The target is a putative lumazine-binding protein from Bacteroidota, possibly a single domain of it: MKNQIFVIAIVFCFTLNTYAQSSDTVEITNTINSFAKAGDNNDVQELEKYLDGNYRIVMNRLFGSNEVNIMPRNIYLEKIKTKEYGGDNRRVNIDNITINGNTACAKVVFNGTKLTFTSIIILIKNEEGLWKLVNETPIVG

The starting design is a 90-residue minibinder: SPADRYSTAEEIAEAVAEARRRLARVQELVAAGRDDDGRRESAAVRSILFHVFMSSFKVGPPARDRFFDQVFEIYDAVAPADEILRRQRQ

A model of the two together, with the target as the first chain:
Amino acid sequence: MKNQIFVIAIVFCFTLNTYAQSSDTVEITNTINSFAKAGDNNDVQELEKYLDGNYRIVMNRLFGSNEVNIMPRNIYLEKIKTKEYGGDNRRVNIDNITINGNTACAKVVFNGTKLTFTSIIILIKNEEGLWKLVNETPIVG
Amino acid sequence: SPADRYSTAEEIAEAVAEARRRLARVQELVAAGRDDDGRRESAAVRSILFHVFMSSFKVGPPARDRFFDQVFEIYDAVAPADEILRRQRQ
Repeated sequence: MKNQIFVIAIVFCFTLNTYAQSSDTVEITNTINSFAKAGDNNDVQELEKYLDGNYRIVMNRLFGSNEVNIMPRNIYLEKIKTKEYGGDNRRVNIDNITINGNTACAKVVFNGTKLTFTSIIILIKNEEGLWKLVNETPIVG
Repeated sequence: SPADRYSTAEEIAEAVAEARRRLARVQELVAAGRDDDGRRESAAVRSILFHVFMSSFKVGPPARDRFFDQVFEIYDAVAPADEILRRQRQ
């Protein structure tokens, strides 16, 4: 009885804390998951919905190279369209969502069939109140 | 564009072979206490890995996936030498 009451109280507190989270956290989570699914399906039209006009991938010393390379939105979308990229079935694990006004960041693990990358993703909330990815910085593993 | 460094599966395979030779040299240089040479050689290995990864997308899944496996294998293998070099710089 006492141990079950204590466990119920802990679960109840976590549930209340979850409801206190902003709807922005839910929307950011859904946006990131939909982004990954659209990329895996090579669905450029769907993928575009989740990308800000200034979206880019910043490959900051990827694999420990001494280079910083930027892949702009149009190049990424072209690679998805031609199926050079995509065609995977990634599992997505979203951690550490931090929201500061109309800016958010998340640590996201994309576990693909052959490749796992952890990205820091920055999102911005546009004038319509929609969260869009604007930056992704992947690291190996 | 880093994706354009290597144009064919043959060029990519040659780059992987060079990365392996340079990895062996990194390990020799570290063992000999030649740290600055080791750092330069490790940087060369890592540059090759990045360009192989980026170039491999265009050759398609059977060969691409084989090259990705080799990139990650070499990446993991060079990490201990890099850790030694990092500590000795301090």

The site combines several target loops with the strand residues M59, N69, F117 and V140. One loop, running from L62 to E67, offers both the hydrophobic side chains of L62 and F63 and the polar ones of S65 and E67. Other loops supply E84, Y85, K114 and L115.

The binder meets this surface mainly with its second and third helices. The second carries R46, F50, H51, F53, M54 and F57, and the third carries D65, F68, D69, V71, F72 and Y75. Each round makes one swap in the incumbent, the best design so far, and is judged against it. All structures and effects on binding described here are inferred by computation, not observed in experiments.

Round 1 tries F53E, which is computed to be strongly unfavorable. In the starting design, the binder's F53 nestles against the target's F63, L115 and F117, an entirely hydrophobic group. With glutamate there, the complex cannot be modelled reliably, so there are no new contacts to read. The likely cause is that a carboxylate must give up water to enter such a place and finds no partner in return, while the broad face of the ring is lost. The starting design remains the incumbent.

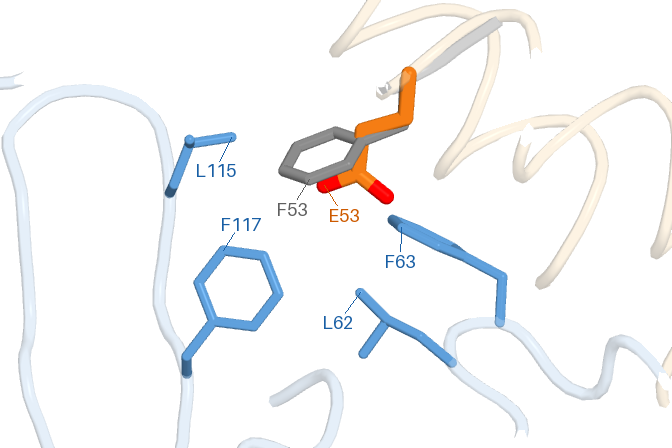
F53E, laid onto the earlier design's pose near the target's L62, F63, L115 and F117, with the old side chain in gray, the new one in orange and the target's residues in blue. Only one of the repeated predictions is pictured each time, with dashes for its possible hydrogen bonds; only those that persist from model to model count as bonds in the text.

F57L, in round 2, is also computed to be very unfavorable. The binder's F57 lies against the target's E84 and Y85, and the leucine variant has no dependable placement on the target. Leucine keeps the hydrophobic character but is shorter and branched, which suggests that the position needs the reach or flat shape of a ring to meet the target's Y85. The swap is dropped.

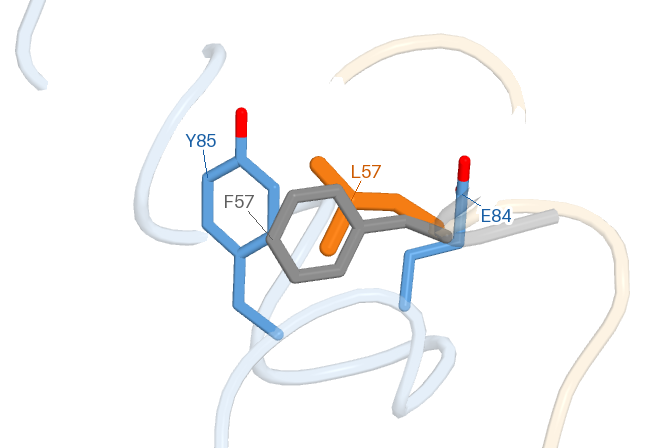
F57L beside the target's E84 and Y85.

Round 3 brings F50R, and the computed effect is heavily unfavorable. The binder's F50 touches a mixed patch made of the target's M59, L62, S65 and N69. Arginine might seem suited to the acidic E67 nearby on the target, but no trustworthy complex emerges. A long, charged side chain may be hard to accommodate this close to the loop, though without a firm model that is a guess. The incumbent is unchanged.

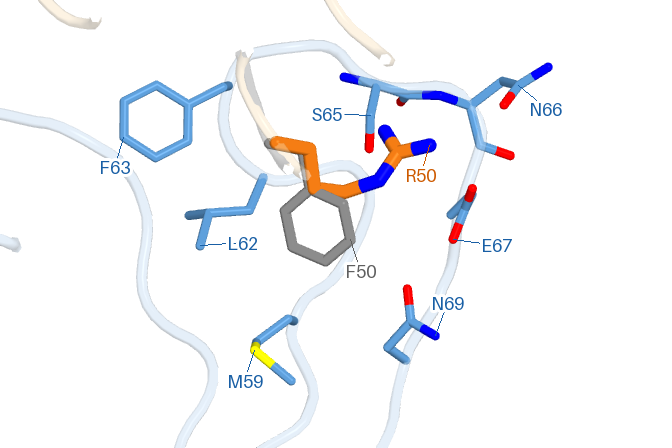
F50R, laid onto the earlier design's pose among the target's M59, L62, S65, E67 and N69.

In round 4, F50N is computed to be strongly favorable. The asparagine gives up the ring's contacts with the target's M59, L62 and N69, stays against S65 and forms a hydrogen bond to E67. Other contacts appear around it: the binder's L49 meets the target's F63, the binder's F53 reaches the target's V140, and the binder's M54 touches the target's L62.

A reasonable inference is that a small, neutral amide suits the polar side of the loop and lets the neighboring hydrophobic residues settle more closely. Polarity alone is not the explanation, given the arginine result. F50N is carried forward in the new incumbent.

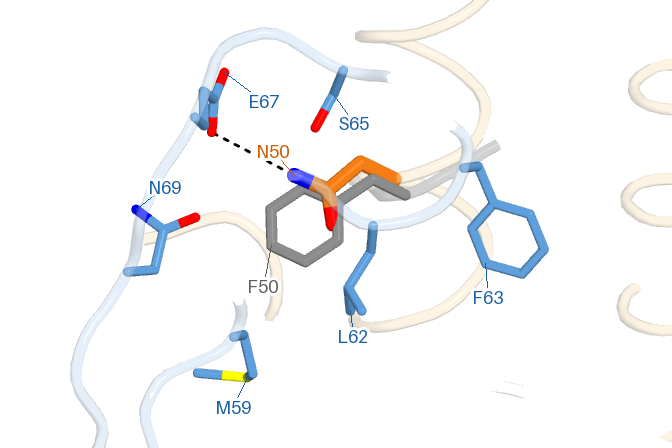
F50N with the target's M59, L62, F63, S65, E67 and N69.

V71T, the swap in round 5, is computed to be about neutral. The binder's V71 rests against the target's F63, and threonine does the same. The two side chains have nearly the same branched shape, so the position appears to accept a hydroxyl in place of a methyl when the size is preserved. With no clear gain, the incumbent keeps valine.

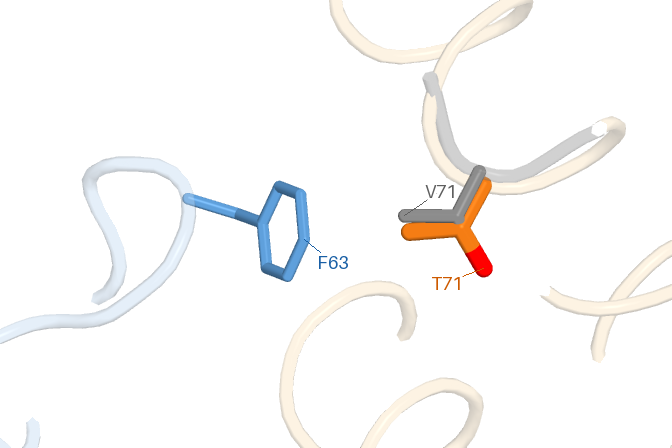
V71T next to the target's F63.

For F53Y in round 6, the computed outcome is sharply unfavorable. In the incumbent, the binder's F53 is surrounded by the target's F63, L115, F117 and V140, and with tyrosine the binder's position becomes uncertain. The only addition is a hydroxyl at the tip of the ring, which probably has neither room nor a hydrogen-bonding partner there. Taken with the glutamate result, this points to a pocket that excludes polar groups, and F53 stays.

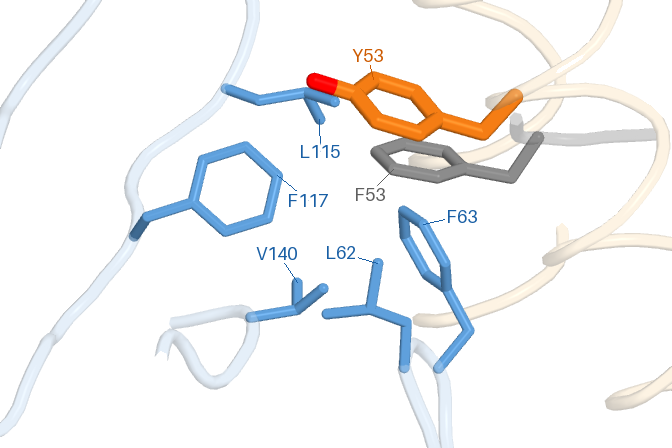
F53Y with the target's L62, F63, L115, F117 and V140.

Round 7 tests F72L, with essentially no computed change. The binder's F72 sits against the target's F63, L115 and V140, whereas leucine only grazes them. The binder's F57 also loses a contact it has with the target's L115 in the incumbent. The thinner packing carries no evident cost, perhaps because leucine still supplies enough hydrophobic bulk to cover the patch. The swap is not adopted.

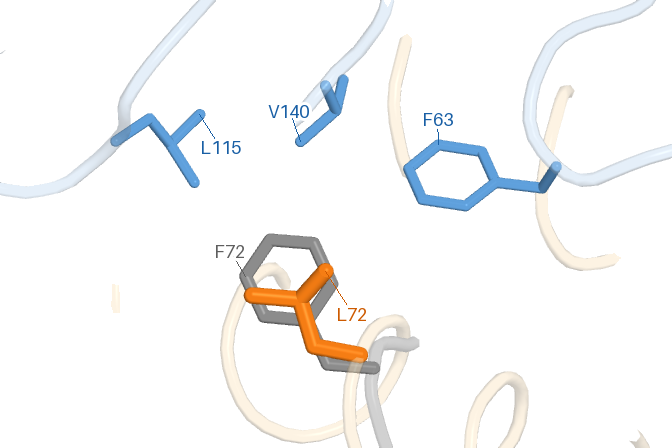
F72L facing the target's F63, L115 and V140.

F72A follows in round 8 and is computed to be markedly unfavorable. Of the phenylalanine's target partners, F63, L115 and V140, alanine retains only a faint touch of L115. The binder's F53, M54 and F57 lose their contacts with the target's V140, L62 and L115, respectively. New contacts from the binder's R46 to the target's F63 and from the binder's D69 to the target's K114 do not compensate. Since leucine is tolerated, the requirement seems to be hydrophobic volume more than aromaticity, and the incumbent retains F72.

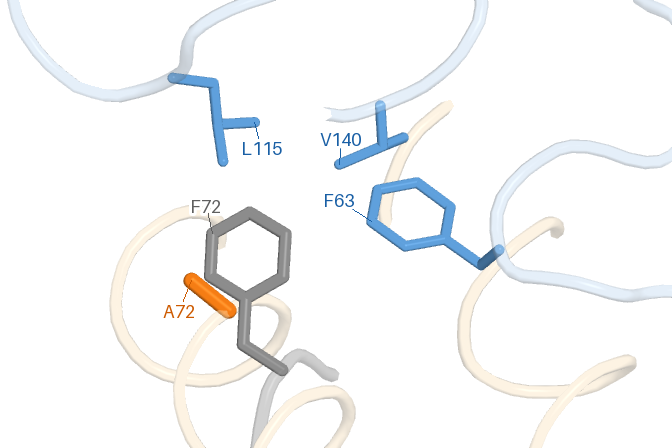
F72A facing the target's F63, L115 and V140.

In round 9 the swap is N50E, computed to be unfavorable by a wide margin. The glutamate touches the target's L62 and S65 and even hydrogen-bonds to S65. However, the asparagine's hydrogen bond to the target's E67 is gone, and two negative charges now sit close together. That repulsion probably outweighs the new contacts, since an amide can donate a hydrogen bond to a carboxylate and another ionized carboxylate cannot. Both charges have now fared badly at this position, and N50 is kept.

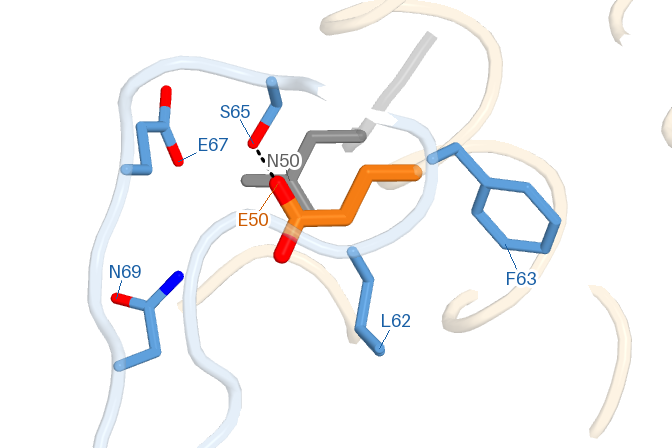
N50E with the target's L62, F63, S65, E67 and N69.

Round 10 introduces A3P in the binder's N-terminal loop, and it is computed to be favorable. The alanine only brushes the target's K79, while the proline lies against the target's N69. The binder's N50 gains a hydrogen bond to that same N69, although the binder's M54 loses its contact with the target's L62. Proline restricts the backbone and offers more surface than alanine, and either property could help seat this end of the chain. The design with A3P/F50N becomes the incumbent.

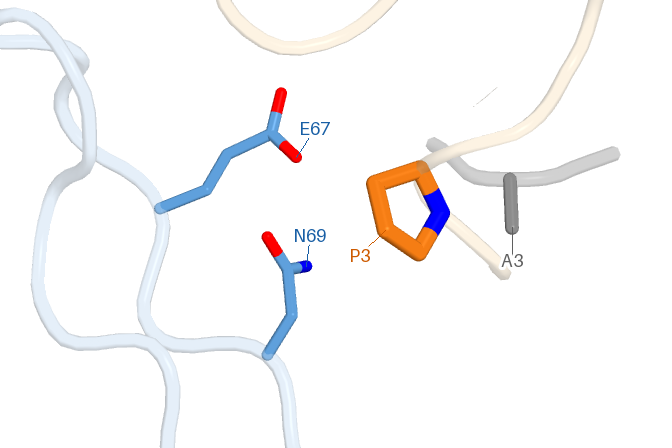
A3P near the target's E67 and N69, with the old binder laid onto the new pose.

V71W, in round 11, is computed to be highly unfavorable. Like valine, the tryptophan contacts the target's F63, and it adds a hydrogen bond to that residue's backbone. The binder's N50 also gains a backbone-to-backbone hydrogen bond with the target's F63, but loses its bonds to the target's E67 and N69. The binder's L49 parts from the target's F63 as well.

The large indole appears to shift how the target loop sits against the binder, trading a useful arrangement for a poorer one. This fits the tolerance of threonine, which adds no bulk. The incumbent stands.

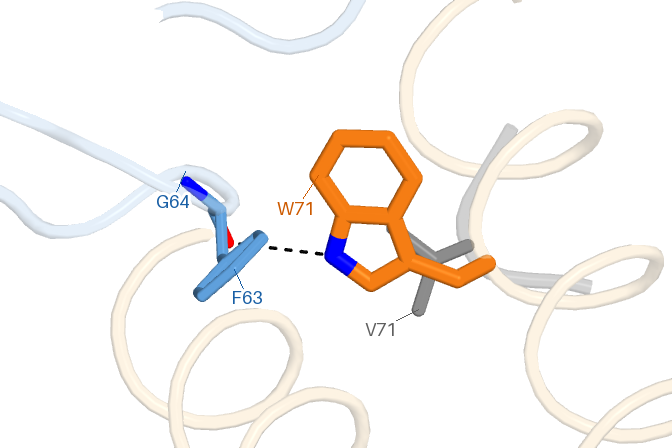
V71W beside the target's F63 and G64.

With R5L in round 12, the computed result is practically unchanged. The binder's R5 makes only glancing contact with the target's E67, and leucine has no consistent contact with the target. Although their charges are opposite, the arginine and glutamate seem too loosely associated to contribute much. The swap is not carried forward.

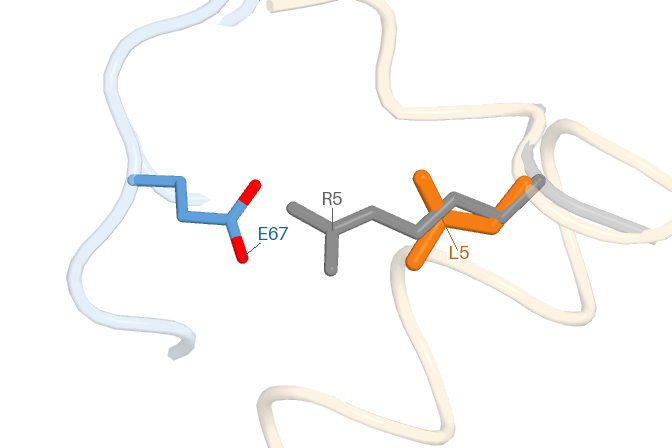
R5L near the target's E67.

Round 13 tries P3W, which is computed to be neither favorable nor unfavorable. Where proline touches the target's N69, tryptophan spreads over the target's M59, I70, M71, I75 and K79. The binder's P2 takes up the contact with the target's N69, and the binder's M54 regains the target's L62.

The charged contacts change too. The binder's D4 loses a salt bridge with the target's K79 but also escapes the like-charged E84 of the target, while the binder's K58 comes close to the target's positive K79. These gains and losses may cancel. Because tryptophan matches proline, backbone rigidity is unlikely to be the only way to improve on alanine here. The incumbent keeps P3.

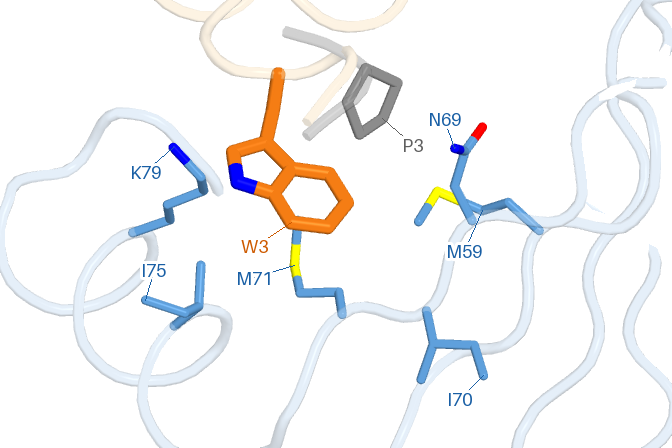
P3W with the target's M59, N69, I70, M71, I75 and K79, the old binder laid onto the new pose.

The computed effect of F57Y in round 14 is roughly neutral. Tyrosine preserves the phenylalanine's contacts with the target's E84 and Y85 and loses the one with L115. Set beside the earlier leucine result, this suggests that the ring is the important feature. The partly polar surroundings may explain why a hydroxyl is accepted here and not at the binder's position 53. F57 remains in place.

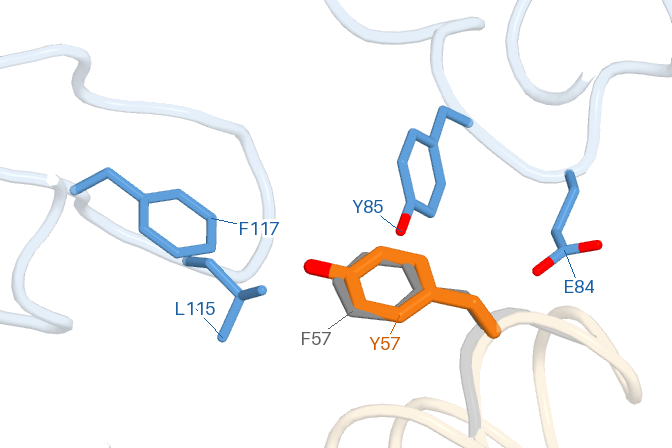
F57Y with the target's E84, Y85, L115 and F117.

Round 15 makes the swap L49F, computed to be strongly unfavorable. Both side chains contact the target's F63, so the ring finds no new partner. The binder's M54 picks up the target's L62, but the binder's N50 loses its hydrogen bond to the target's N69, and the binder's F57 loses touch with the target's E84. Extra bulk beside the target's F63 may nudge the helix out of position, although these modest changes do not fully explain so large a penalty. L49 is retained.

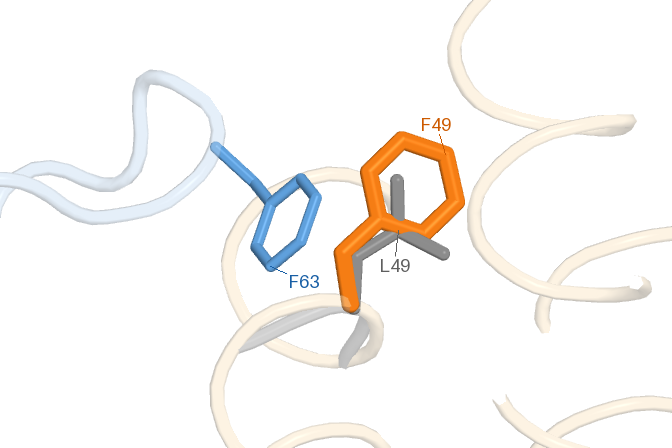
L49F against the target's F63.

In round 16, Y75L is computed to make little difference. Leucine maintains the tyrosine's contact with the target's F63. Elsewhere, the binder's L49 comes away from the target's F63 and the binder's N50 from the target's S65, without an evident penalty. An aromatic ring appears unnecessary at this position, and the incumbent is unchanged.

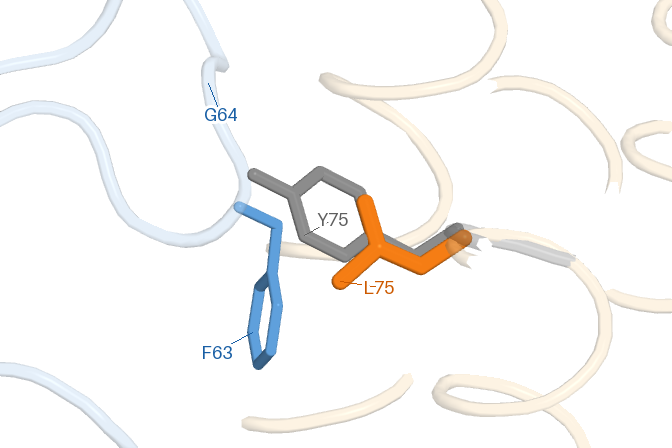
Y75L beside the target's F63 and G64.

Round 17 tests Y75F, and the computed outcome is level with the incumbent. Phenylalanine lies against the target's F63 as tyrosine does, with no notable change elsewhere. The hydroxyl seems to add nothing to the interface, but removing it brings no advantage, so tyrosine stays.

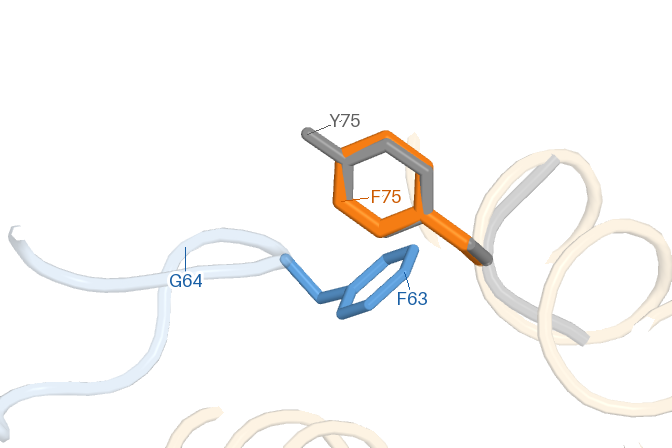
Y75F beside the target's F63 and G64.

Y75S, in round 18, is likewise computed to be about neutral. Serine hardly reaches the target's F63, so most of the tyrosine's contact is lost without apparent cost. With aromatic, aliphatic and small polar side chains all comparable, position 75 is probably peripheral to the interface. The swap is not kept.

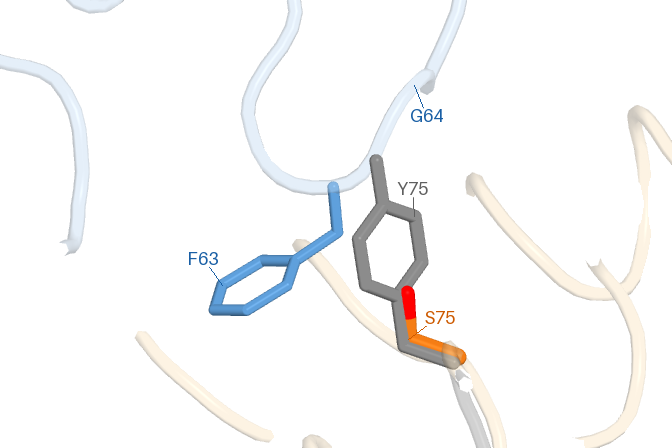
Y75S beside the target's F63 and G64.

The best design overall carries A3P/F50N. Its interface is modelled with confidence, and it is computed to be much more favorable than the starting design.

Its sequence is: SPPDRYSTAEEIAEAVAEARRRLARVQELVAAGRDDDGRRESAAVRSILNHVFMSSFKVGPPARDRFFDQVFEIYDAVAPADEILRRQRQ

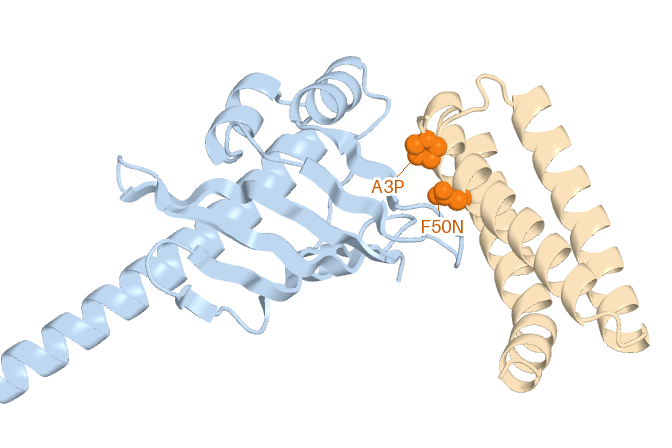
The whole final complex, with the target in pale blue, the binder in pale orange and the side chains changed by A3P/F50N as orange spheres.

For this target, the predictions favor a closely fitted hydrophobic center over F63, L115, F117 and V140. On the binder, that means phenylalanine at position 53, avoiding both a charge and an added hydroxyl. Position 72 needs a substantial hydrophobic side chain, with phenylalanine or leucine serving and alanine falling short. Position 57 favors an aromatic ring, phenylalanine or tyrosine, against the target's E84 and Y85. Around the target's F63, large rings are best avoided at binder positions 49 and 71, where the predictions prefer leucine at the former and valine or threonine at the latter.

On the polar side, they favor a small, neutral amide at binder position 50, able to hydrogen-bond with the target's E67 and N69. Asparagine does far better there than phenylalanine, and arginine and glutamate should be avoided. At binder position 3, proline improves on alanine and tryptophan does about as well as proline, while positions 5 and 75 are indifferent to the swaps tried. The final model also has hydrogen bonds from the binder's R46 and H51 to the target's G64 backbone and E67, respectively, and a salt bridge from the binder's D69 to the target's K114, but those positions are never varied and their worth is untested. Throughout, the predictions favor side chains that match the local size and charge, and extra contacts or hydrogen bonds alone are no guarantee of a better design.